Side-chain edits in an antibody Fv designed against ribonuclease VapC

The site on ribonuclease VapC from Actinomycetota posed a mixed chemical problem: its helices and loops set leucine, valine and proline beside charged groups and exposed backbone. A binder had to cover the nonpolar surface without leaving polar atoms buried and unpaired.

Target sequence: MAVTNWLIDKSAYTRLVASPDAQAWVERIERGLVRMSTVTRLQIGYSFRNGPQARSESGAPPLALMPLEYLTPAAEDRAVDVQLQLADRGLHRAPAIPDLLVAAVAEMAGLTVLALDTDFDLIAQVTGQAVERLRR

Starting Fv: VH: EVKLQESGGGLVQPGGSLKLSCATSGFSISDYNMYWVRQTPEKRLEWVAYISASLGFIYYPDTVKGRFTISRDNAKNTLYLQMSRLKSEDTAMYYCARMEYGGGLDYWGQGTTVTVSS VL: DIVLTQSPSSLSASLGDTITITCHASQNVRDFFSWYQQKPGNIPKLLIYKASSLQTGVPSRFSGSGSGTGFTLTISSLQPEDIATYYCQQLGISSLTFGGGTKLEIK

Predicted starting complex, target first:
Amino acid sequence: MAVTNWLIDKSAYTRLVASPDAQAWVERIERGLVRMSTVTRLQIGYSFRNGPQARSESGAPPLALMPLEYLTPAAEDRAVDVQLQLADRGLHRAPAIPDLLVAAVAEMAGLTVLALDTDFDLIAQVTGQAVERLRR
Amino acid sequence: EVKLQESGGGLVQPGGSLKLSCATSGFSISDYNMYWVRQTPEKRLEWVAYISASLGFIYYPDTVKGRFTISRDNAKNTLYLQMSRLKSEDTAMYYCARMEYGGGLDYWGQGTTVTVSS
Amino acid sequence: DIVLTQSPSSLSASLGDTITITCHASQNVRDFFSWYQQKPGNIPKLLIYKASSLQTGVPSRFSGSGSGTGFTLTISSLQPEDIATYYCQQLGISSLTFGGGTKLEIK
């Protein structure tokens, strides 16, 4: 069977410890099955309090164990296309801009989005992409 | 100047309890992943507790899980290890240590000795 | 559970020699791997982090290599002050494991 790989959103990253499935996610992260977009990495970095914290956390698990998925021109174009399709439904302002980009990166890479944010359910109505909700 | 200093060790009977403290200066304890590591009389190094800088991760190896509790007081810049139901195999030098961004423990305290014997 | 098998357990060498110490991890730990020196009577000191990065203040005659499951610490041009026990260490999210140590003596 194909092994599922995930692209973690900030909403799941920050709440990972509180999940009843936390141990399973730790094991998947240690196996390299959970990836992170550059967009999400920057969002996490925005929340650091200072330089020492930023450096200590960036080089350590779990953050350092998540391979980066970079934005590509195709992913950026797809994010714009999805926004246009949402606009056809009057919904182009509903998802946050970072979520459009994260979803496009995941779609282009064949990754399942791991999130708590309902924006990804809305985006998936357009794209049909796989979204997994972190259990609380 | 980064400094860590453990205290609270001593002689205790099996089944007893101790609370270790690690006073730190030269950095904010809330910014770093922090560890308690022990060195047995046989000179083996064993991790016994971990607390993350963020995200709320706290982990213990199975050998001490349920008996040891790590905590910190960010206002006092102090790390703690509450040990209960102590066994003879818990006899060791206990260090607190700071993890640097590359995943190594770059600063260690001088250690405090815990001896569990009847 | 990640097991580190460190070898040899003891080593005797001459001044000026180059020696190697190896460590095998039971699972892939990528490059989250460190080496420590503990001189007699002292606390452990970080030598190498991220498999091959030299900690500030450590002489360049120390080097680390490897990734995945096999790791090596190399000490070239052995000096009298290198008498110590050396430990490897892996880092995961929920665990941190040390090797059994290598006691180095200068003959």
């Amino acid at each position: 069977m194909a092994v599922t790989n995930w692209l973690i959103d900030k909403s799941a990253y920050t709440r990972l410890v509180a999940s009843p499935d936390a141990q399973a996610w730790v094991e998947r992260i240690e196996r390299g099955l959970v990836r992170m977009s550059t967009v999400t990495r920057l969002q996490i970095g925005y929340s650091f309090r200072n330089g020492p914290q930023a450096r200590s956390e960036s080089g350590a698990p779990p953050l350092a164990l998540m391979p980066l998925e970079y934005l590509t021109p195709a992913a950026e174009d797809r994010a714009v296309d999805v926004q246009l399709q949402l606009a056809d439904r009057g919904l182009h302002r509903a998802p946050a801009i970072p979520d459009l980009l994260v979803a496009a990166v995941a779609e282009m890479a064949g990754l399942t989005v791991l999130a708590l944010d309902t924006d990804f359910d809305l985006i998936a109505q357009v794209t049909g992409q796989a979204v997994e909700r972190l259990r609380r | 100047e980064v400094k860590l200093q453990e205290s609270g060790g001593g002689l205790v009977q099996p089944g007893g309890s101790l609370k270790l403290s690690c006073a730190t200066s030269g950095f904010s304890i809330s910014d770093y992943n922090m560890y308690w590591v022990r060195q047995t009389p046989e000179k083996r190094l064993e991790w016994v507790a971990y607390i993350s800088a963020s995200l709320g991760f706290i982990y213990y190896p199975d050998t001490v899980k349920g008996r040891f509790t790590i905590s910190r007081d960010n206002a006092k810049n102090t790390l703690y290890l509450q040990m209960s139901r102590l066994k003879s195999e818990d006899t060791a030098m206990y260090y607190c240590a700071r993890m640097e961004y590359g995943g190594g423990l770059d600063y260690w305290g001088q250690g405090t000795t815990v001896t569990v014997s009847s | 559970d990640i097991v580190l098998t460190q070898s040899p357990s003891s080593l005797s060498a001459s001044l000026g020699d180059t020696i190697t110490i190896t460590c095998h991890a039971s699972q892939n730990v990528r490059d989250f791997f460190s080496w420590y020196q503990q001189k007699p009577g002292n606390i452990p000191k970080l030598l190498i982090y991220k498999a091959s990065s030299l900690q500030t203040g450590v002489p360049s005659r120390f080097s680390g290599s490897g990734s995945g499951t096999g790791f090596t610490l190399t000490i070239s041009s052995l000096q009298p002050e290198d008498i110590a026990t050396y430990y490897c260490q892996q880092l995961g999210i929920s665990s941190l494991t040390f090797g059994g140590g290598t006691k180095l003596e200068i003959k």

All structures and changes in binding were computed, and none was measured. Binder residues are marked HC (heavy chain) or LC (light chain), and unmarked residues belong to VapC. Numbering is sequential along each chain rather than by an antibody scheme. Each design was compared with the parent sequence, the best found up to that point.

Design 1. HC Tyr50 to Arg and HC Phe57 to Arg replaced two CDR-H2 rings. The first had grazed Pro61, and the second had covered Leu16, Val17, Val26 and Pro62. In the model, the variant seemed to bind far less strongly than the parent sequence. No reliable pose emerged, but two charges probably suited this nonpolar patch poorly.

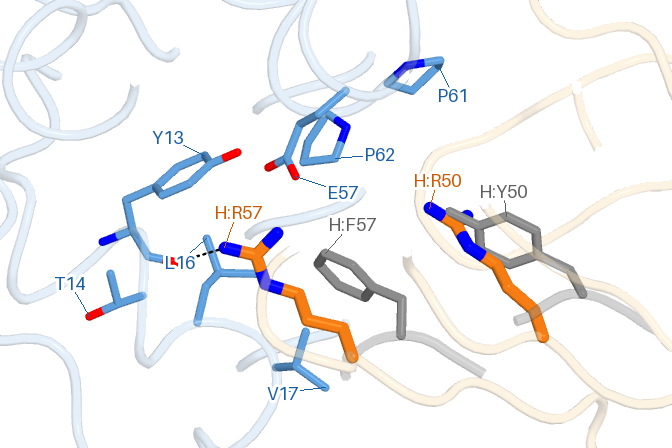
HC Tyr50 to Arg and HC Phe57 to Arg near Leu16, Val17 and Pro62, with old side chains gray, new ones orange and target residues blue. Only one of the repeated predictions is pictured each time, with dashes for its possible hydrogen bonds; some don't hold up in repeat predictions, and the text doesn't count them.

Design 2. LC Leu91 to Tyr and LC Gly92 to Arg altered CDR-L3, where leucine had rested on Pro61 and glycine had scarcely reached Glu30 and Pro61. The pair was a heavy loser in predicted binding. The pose was uncertain, leaving crowding by the larger side chains as a conjecture.

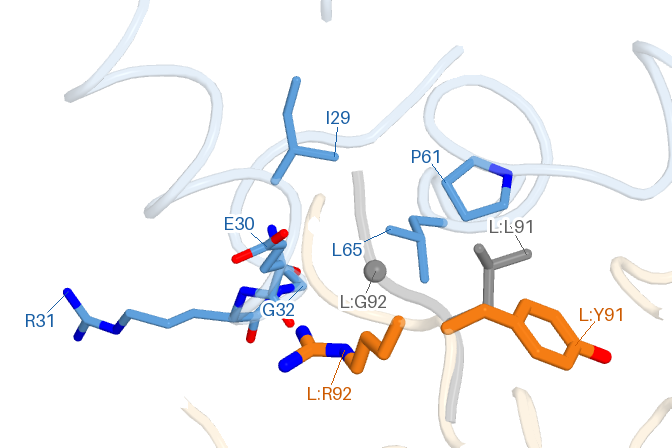
LC Leu91 to Tyr and LC Gly92 to Arg, superimposed on the parent pose near Glu30 and Pro61.

Design 3. LC Gly92 to Asn changed only the glycine bordering Glu30 and Pro61. Tighter binding was computed, and the edit was kept. Asparagine lay against Glu30, suggesting that a modest polar side chain added useful contact there. Elsewhere, HC Leu55 reached Thr14 and HC Tyr101 left Arg55.

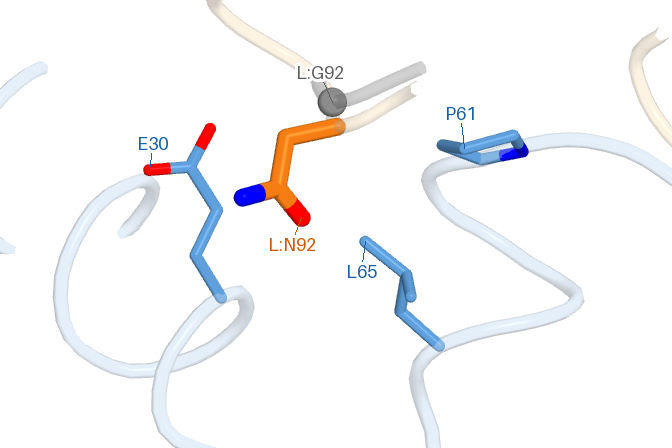
LC Gly92 to Asn beside Glu30, Pro61 and Leu65.

Design 4. HC Gly103 to Trp, in CDR-H3, accompanied LC Asn92 to Tyr. Glycine had brushed Gly59, and asparagine had contacted Glu30. The variant appeared from the prediction to bind much less strongly. No dependable pose was obtained, and either ring may have been too bulky.

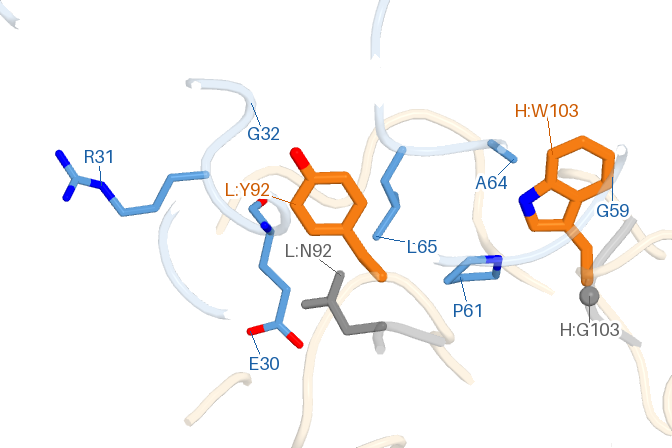
HC Gly103 to Trp and LC Asn92 to Tyr, superimposed on the parent pose near Glu30 and Gly59.

Design 5. HC Ser52 to Gln changed a CDR-H2 residue without lasting contact, while LC Phe32 to Leu replaced a CDR-L1 ring lying on Pro61, Ala64 and Leu65. The pair was a predicted winner for binding, and both edits were carried forward. Glutamine hydrogen-bonded to Glu57 and met Pro62, while leucine kept the ring's partners. Glutamine's longer reach plausibly helped, although neither edit was tested alone.

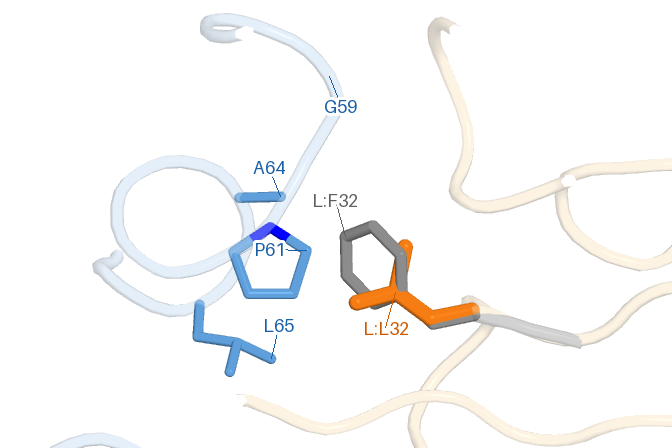
LC Phe32 to Leu beside Pro61, Ala64 and Leu65.

Design 6. HC Ser54 to Pro and HC Leu55 to Trp altered CDR-H2. Serine had hydrogen-bonded to Glu57, and leucine had touched Tyr13, Thr14 and Pro62. Computed binding was weaker. Proline met Pro62, and tryptophan spread across the nonpolar patch and bonded to the Tyr13 backbone. Lost hydrogen bonds to Glu57, and from CDR-H1 to Arg49, Asn50 and Ser56, may have outweighed these gains.

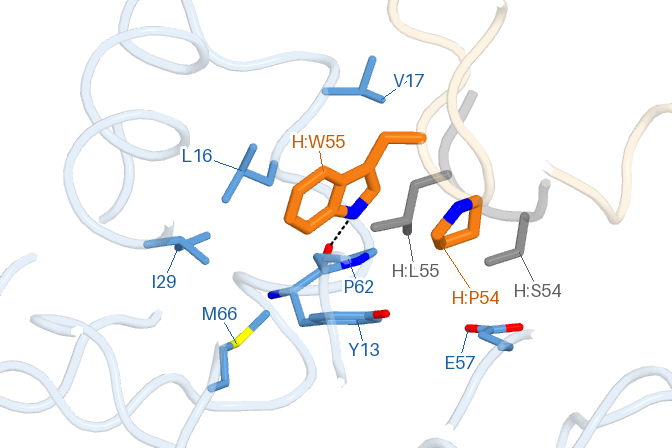
HC Ser54 to Pro and HC Leu55 to Trp near Tyr13, Glu57 and Pro62.

Design 7. HC Tyr101 to Arg replaced a CDR-H3 ring resting on Ser58 and Gly59, and LC Ser94 to Asp replaced a CDR-L3 hydroxyl bonded to Glu30. Modelled binding seemed far weaker. Arginine only skimmed Gly59, while aspartate gained a hydrogen bond to Gln23 but put negative charge beside Glu30. Lost packing and repulsion could both have contributed.

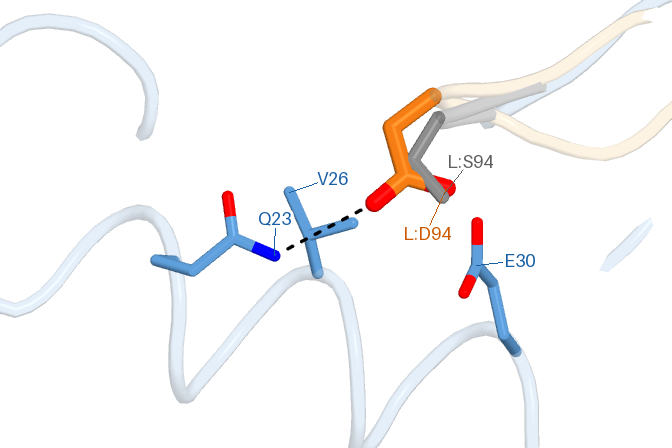
LC Ser94 to Asp beside Gln23, Val26 and Glu30.

Design 8. HC Leu55 to Ile reshaped the side chain touching Tyr13, Thr14 and Pro62. The edit was a loser in predicted binding. Isoleucine retained only Tyr13, and HC Gln52 slipped off Pro62. Since these isomers differ in where they branch, shape apparently mattered beyond hydrophobicity.

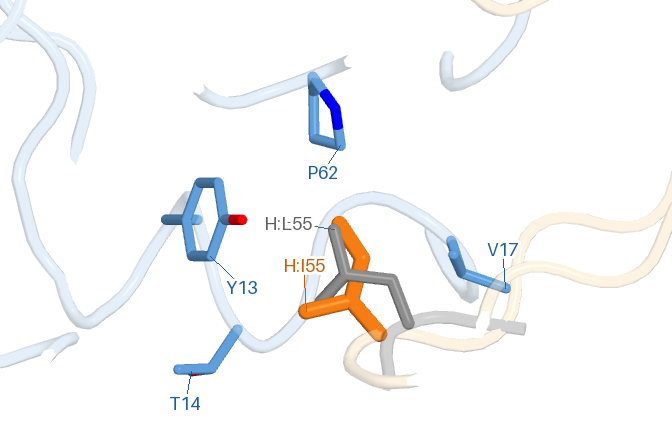
HC Leu55 to Ile near Tyr13, Thr14 and Pro62.

Design 9. HC Leu55 to Gly removed that same side chain, and LC Ile93 to Pro replaced a CDR-L3 residue nestled among Val26, Ile29, Glu30, Pro61, Pro62 and Leu65. The calculation gave much weaker binding. Glycine held no persistent contact. Proline lost Val26, Ile29, Pro62 and a backbone hydrogen bond to Glu30, consistent with its lack of an amide hydrogen. Both edits probably cost nonpolar burial.

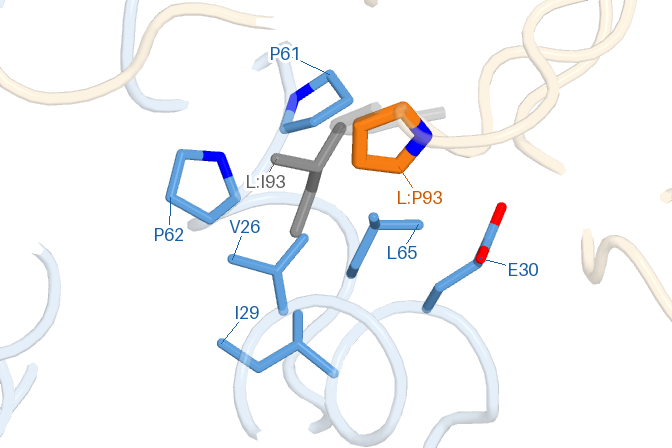
LC Ile93 to Pro among Val26, Ile29, Glu30 and Leu65.

Design 10. HC Asp31 to Thr, in CDR-H1, was paired with LC Asn92 to Tyr. Aspartate had formed a salt bridge with Arg49, hydrogen-bonded to Asn50 and Ser56, and touched Gln53; asparagine had met Glu30. The variant seemed to bind far less strongly in the model. Threonine contacted only Pro52 and Gln53, and tyrosine lay on Leu65. The broken polar network was a likely cause, although tyrosine, also present in design 4, may have contributed.

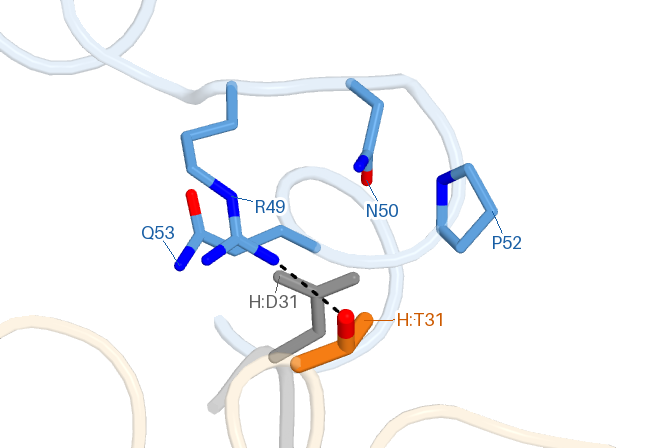
HC Asp31 to Thr near Arg49, Asn50, Pro52 and Gln53.

Design 11. LC Ile93 to Arg changed only the residue seated among Val26, Ile29, Pro62 and their neighbours. It lost heavily in predicted binding. Arginine made only glancing contacts, and the backbone bond to Glu30 disappeared. Together with design 9, this suggested a need for nonpolar bulk and a backbone able to hydrogen-bond.

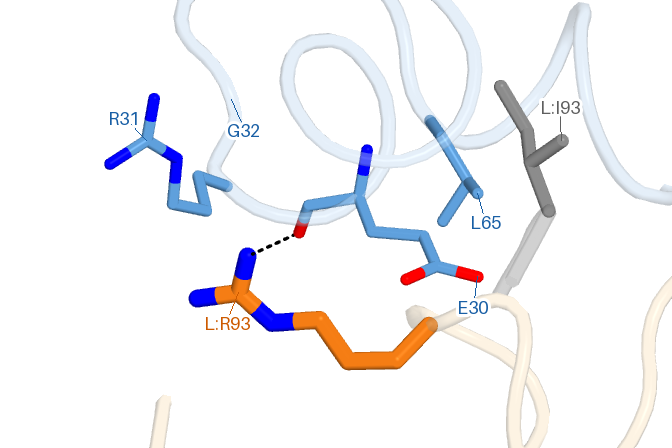
LC Ile93 to Arg near Glu30, Arg31 and Leu65, with the old binder superimposed on the new pose.

Design 12. HC Ser30 to Arg replaced a CDR-H1 hydrogen-bond partner of Arg49. Computed binding was essentially unaltered, and the edit was not kept. The new arginine lay against Arg49, where added packing may have offset repulsion and the lost bond.

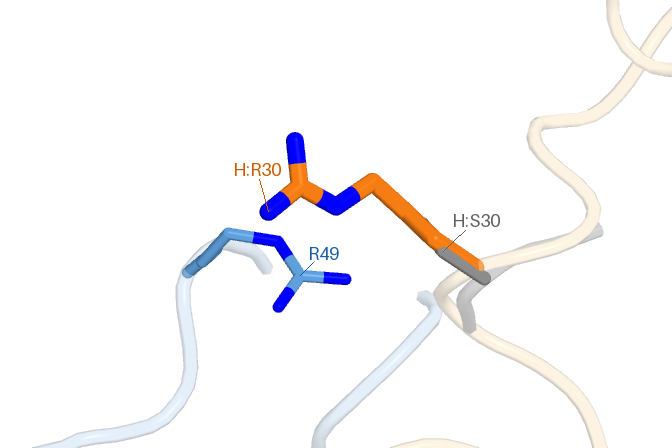
HC Ser30 to Arg beside Arg49.

Design 13. HC Gly56 to Asp changed a CDR-H2 residue grazing Val17, and LC Arg30 to Gly removed a CDR-L1 side chain touching Leu65 and bonded to the Glu30 backbone. Predicted binding seemed about as strong as before, so the parent sequence stood. Aspartate remained marginal, glycine made no lasting contact, and HC Met99 reached Ala60. The arginine's contacts were perhaps dispensable or compensated.

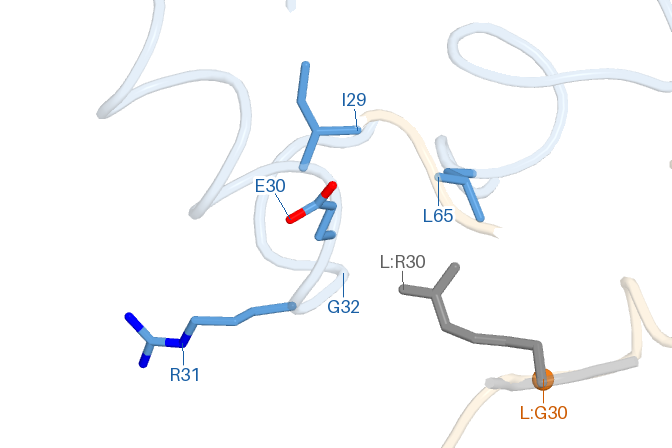
LC Arg30 to Gly near Glu30 and Leu65.

Design 14. HC Asn33 to Met altered a CDR-H1 residue skimming Ala60 and Pro61, and HC Tyr59 to Trp enlarged a CDR-H2 ring lying on Gln23 and Val26. The pair was neutral for predicted binding and was not retained. Methionine stayed peripheral, while tryptophan kept the packing but lost a hydrogen bond to Gln23. The HC Asp31 salt bridge also disappeared, so the contacts did not explain the tie.

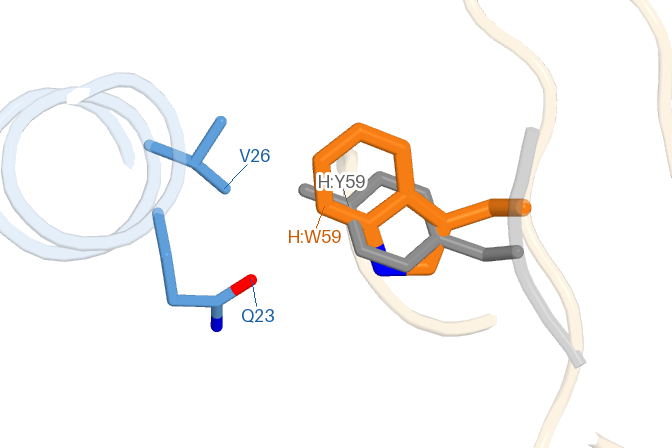
HC Tyr59 to Trp beside Gln23 and Val26.

Design 15. LC Leu32 to Phe and LC Asn92 to Gly restored the starting light chain. Leucine had touched Pro61, Ala64 and Leu65, and asparagine had touched Glu30. Weaker binding was computed. Phenylalanine missed Pro61, and glycine hardly reached Glu30. This agreed with design 3 but did not isolate the value of LC Leu32.

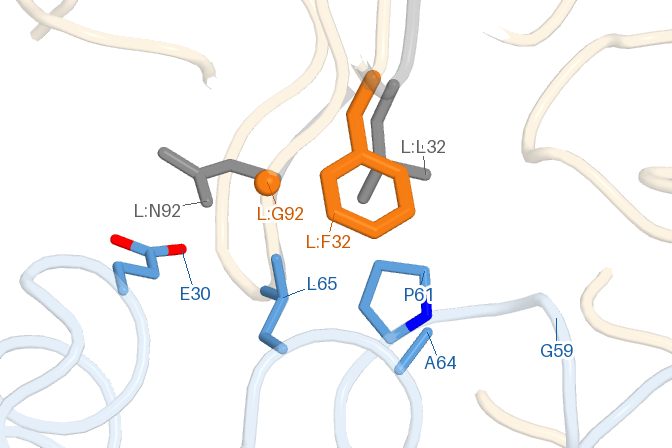
LC Leu32 to Phe and LC Asn92 to Gly near Glu30, Pro61, Ala64 and Leu65.

Design 16. HC Gly102 to Tyr added a ring where the CDR-H3 backbone hydrogen-bonded to that of Gly59. The modelled variant appeared to bind less strongly. The bond survived and tyrosine leaned on Gly59, although HC Gln52 lost Pro62. The contacts offered no clear cause, but glycine's flexibility may have suited the loop.

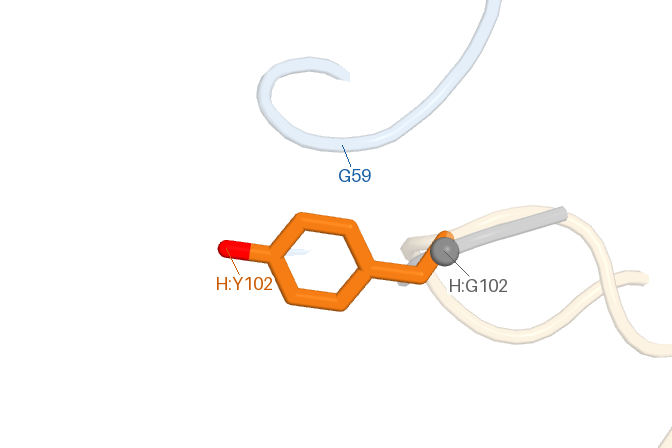
HC Gly102 to Tyr beside Gly59.

Design 17. HC Glu100 to Asp shortened a CDR-H3 residue without stable contact, and LC Leu91 to Val shortened one resting on Pro61. The pair was a winner in predicted binding, and both edits were kept. Aspartate brushed Ser56 and Gly59, and valine retained Pro61. HC Met99 gained Ala60, while HC Leu55 left Pro62. Shorter side chains may have let the loops settle, but neither edit could be credited separately.

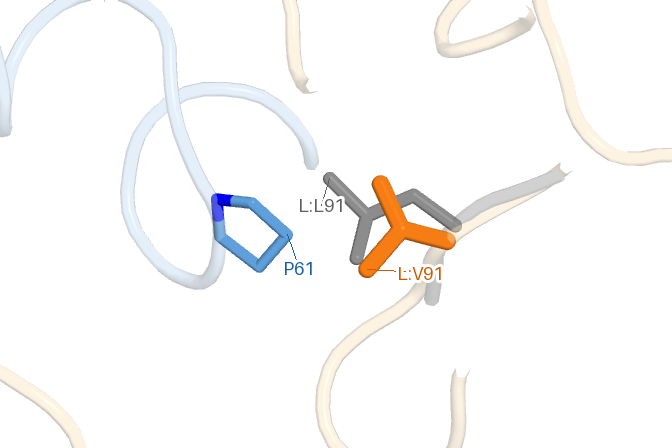
LC Leu91 to Val beside Pro61.

Design 17 was the best overall and was predicted to bind far more strongly than the starting Fv, with a confidently modelled interface. It combined HC Ser52 to Gln, HC Glu100 to Asp, LC Phe32 to Leu, LC Leu91 to Val and LC Gly92 to Asn.

Final Fv: VH: EVKLQESGGGLVQPGGSLKLSCATSGFSISDYNMYWVRQTPEKRLEWVAYIQASLGFIYYPDTVKGRFTISRDNAKNTLYLQMSRLKSEDTAMYYCARMDYGGGLDYWGQGTTVTVSS VL: DIVLTQSPSSLSASLGDTITITCHASQNVRDLFSWYQQKPGNIPKLLIYKASSLQTGVPSRFSGSGSGTGFTLTISSLQPEDIATYYCQQVNISSLTFGGGTKLEIK

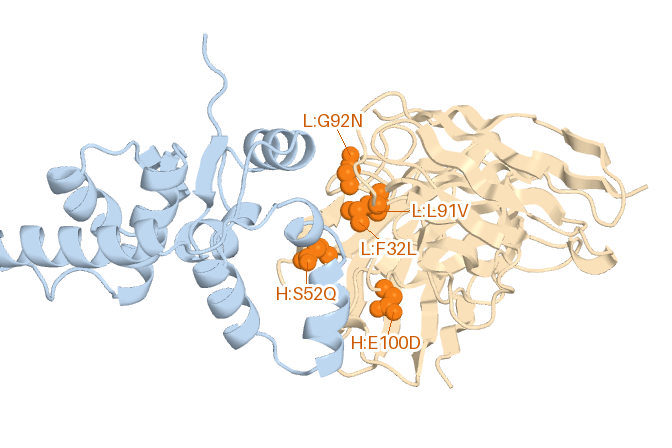
The final complex, with VapC pale blue, the binder pale orange and side chains that differ from the start as orange spheres.

The predictions favored closely fitted nonpolar side chains: LC Ile93 among Val26, Ile29, Pro62 and Leu65, HC Leu55 on Tyr13 and Thr14, and HC Phe57 on Leu16, Val17 and Val26. Single edits supported the first two. Around Pro61, the compact LC Leu32 and LC Val91 sufficed, although each arrived with another edit.

They also favored polar partners for the target's charges: acidic HC Asp31 near Arg49 and Asn50, though its salt bridge was absent from the final model, uncharged HC Gln52 and HC Ser54 at Glu57, and uncharged LC Asn92 and LC Ser94 at Glu30. HC Gly102 was preferred to tyrosine against Gly59. The changes to avoid, several inferred only from paired edits, were arginine on the nonpolar patches, an acid beside Glu30, proline in place of hydrogen-bonding residues, and large rings at LC positions 91 and 92 or HC positions 102 and 103.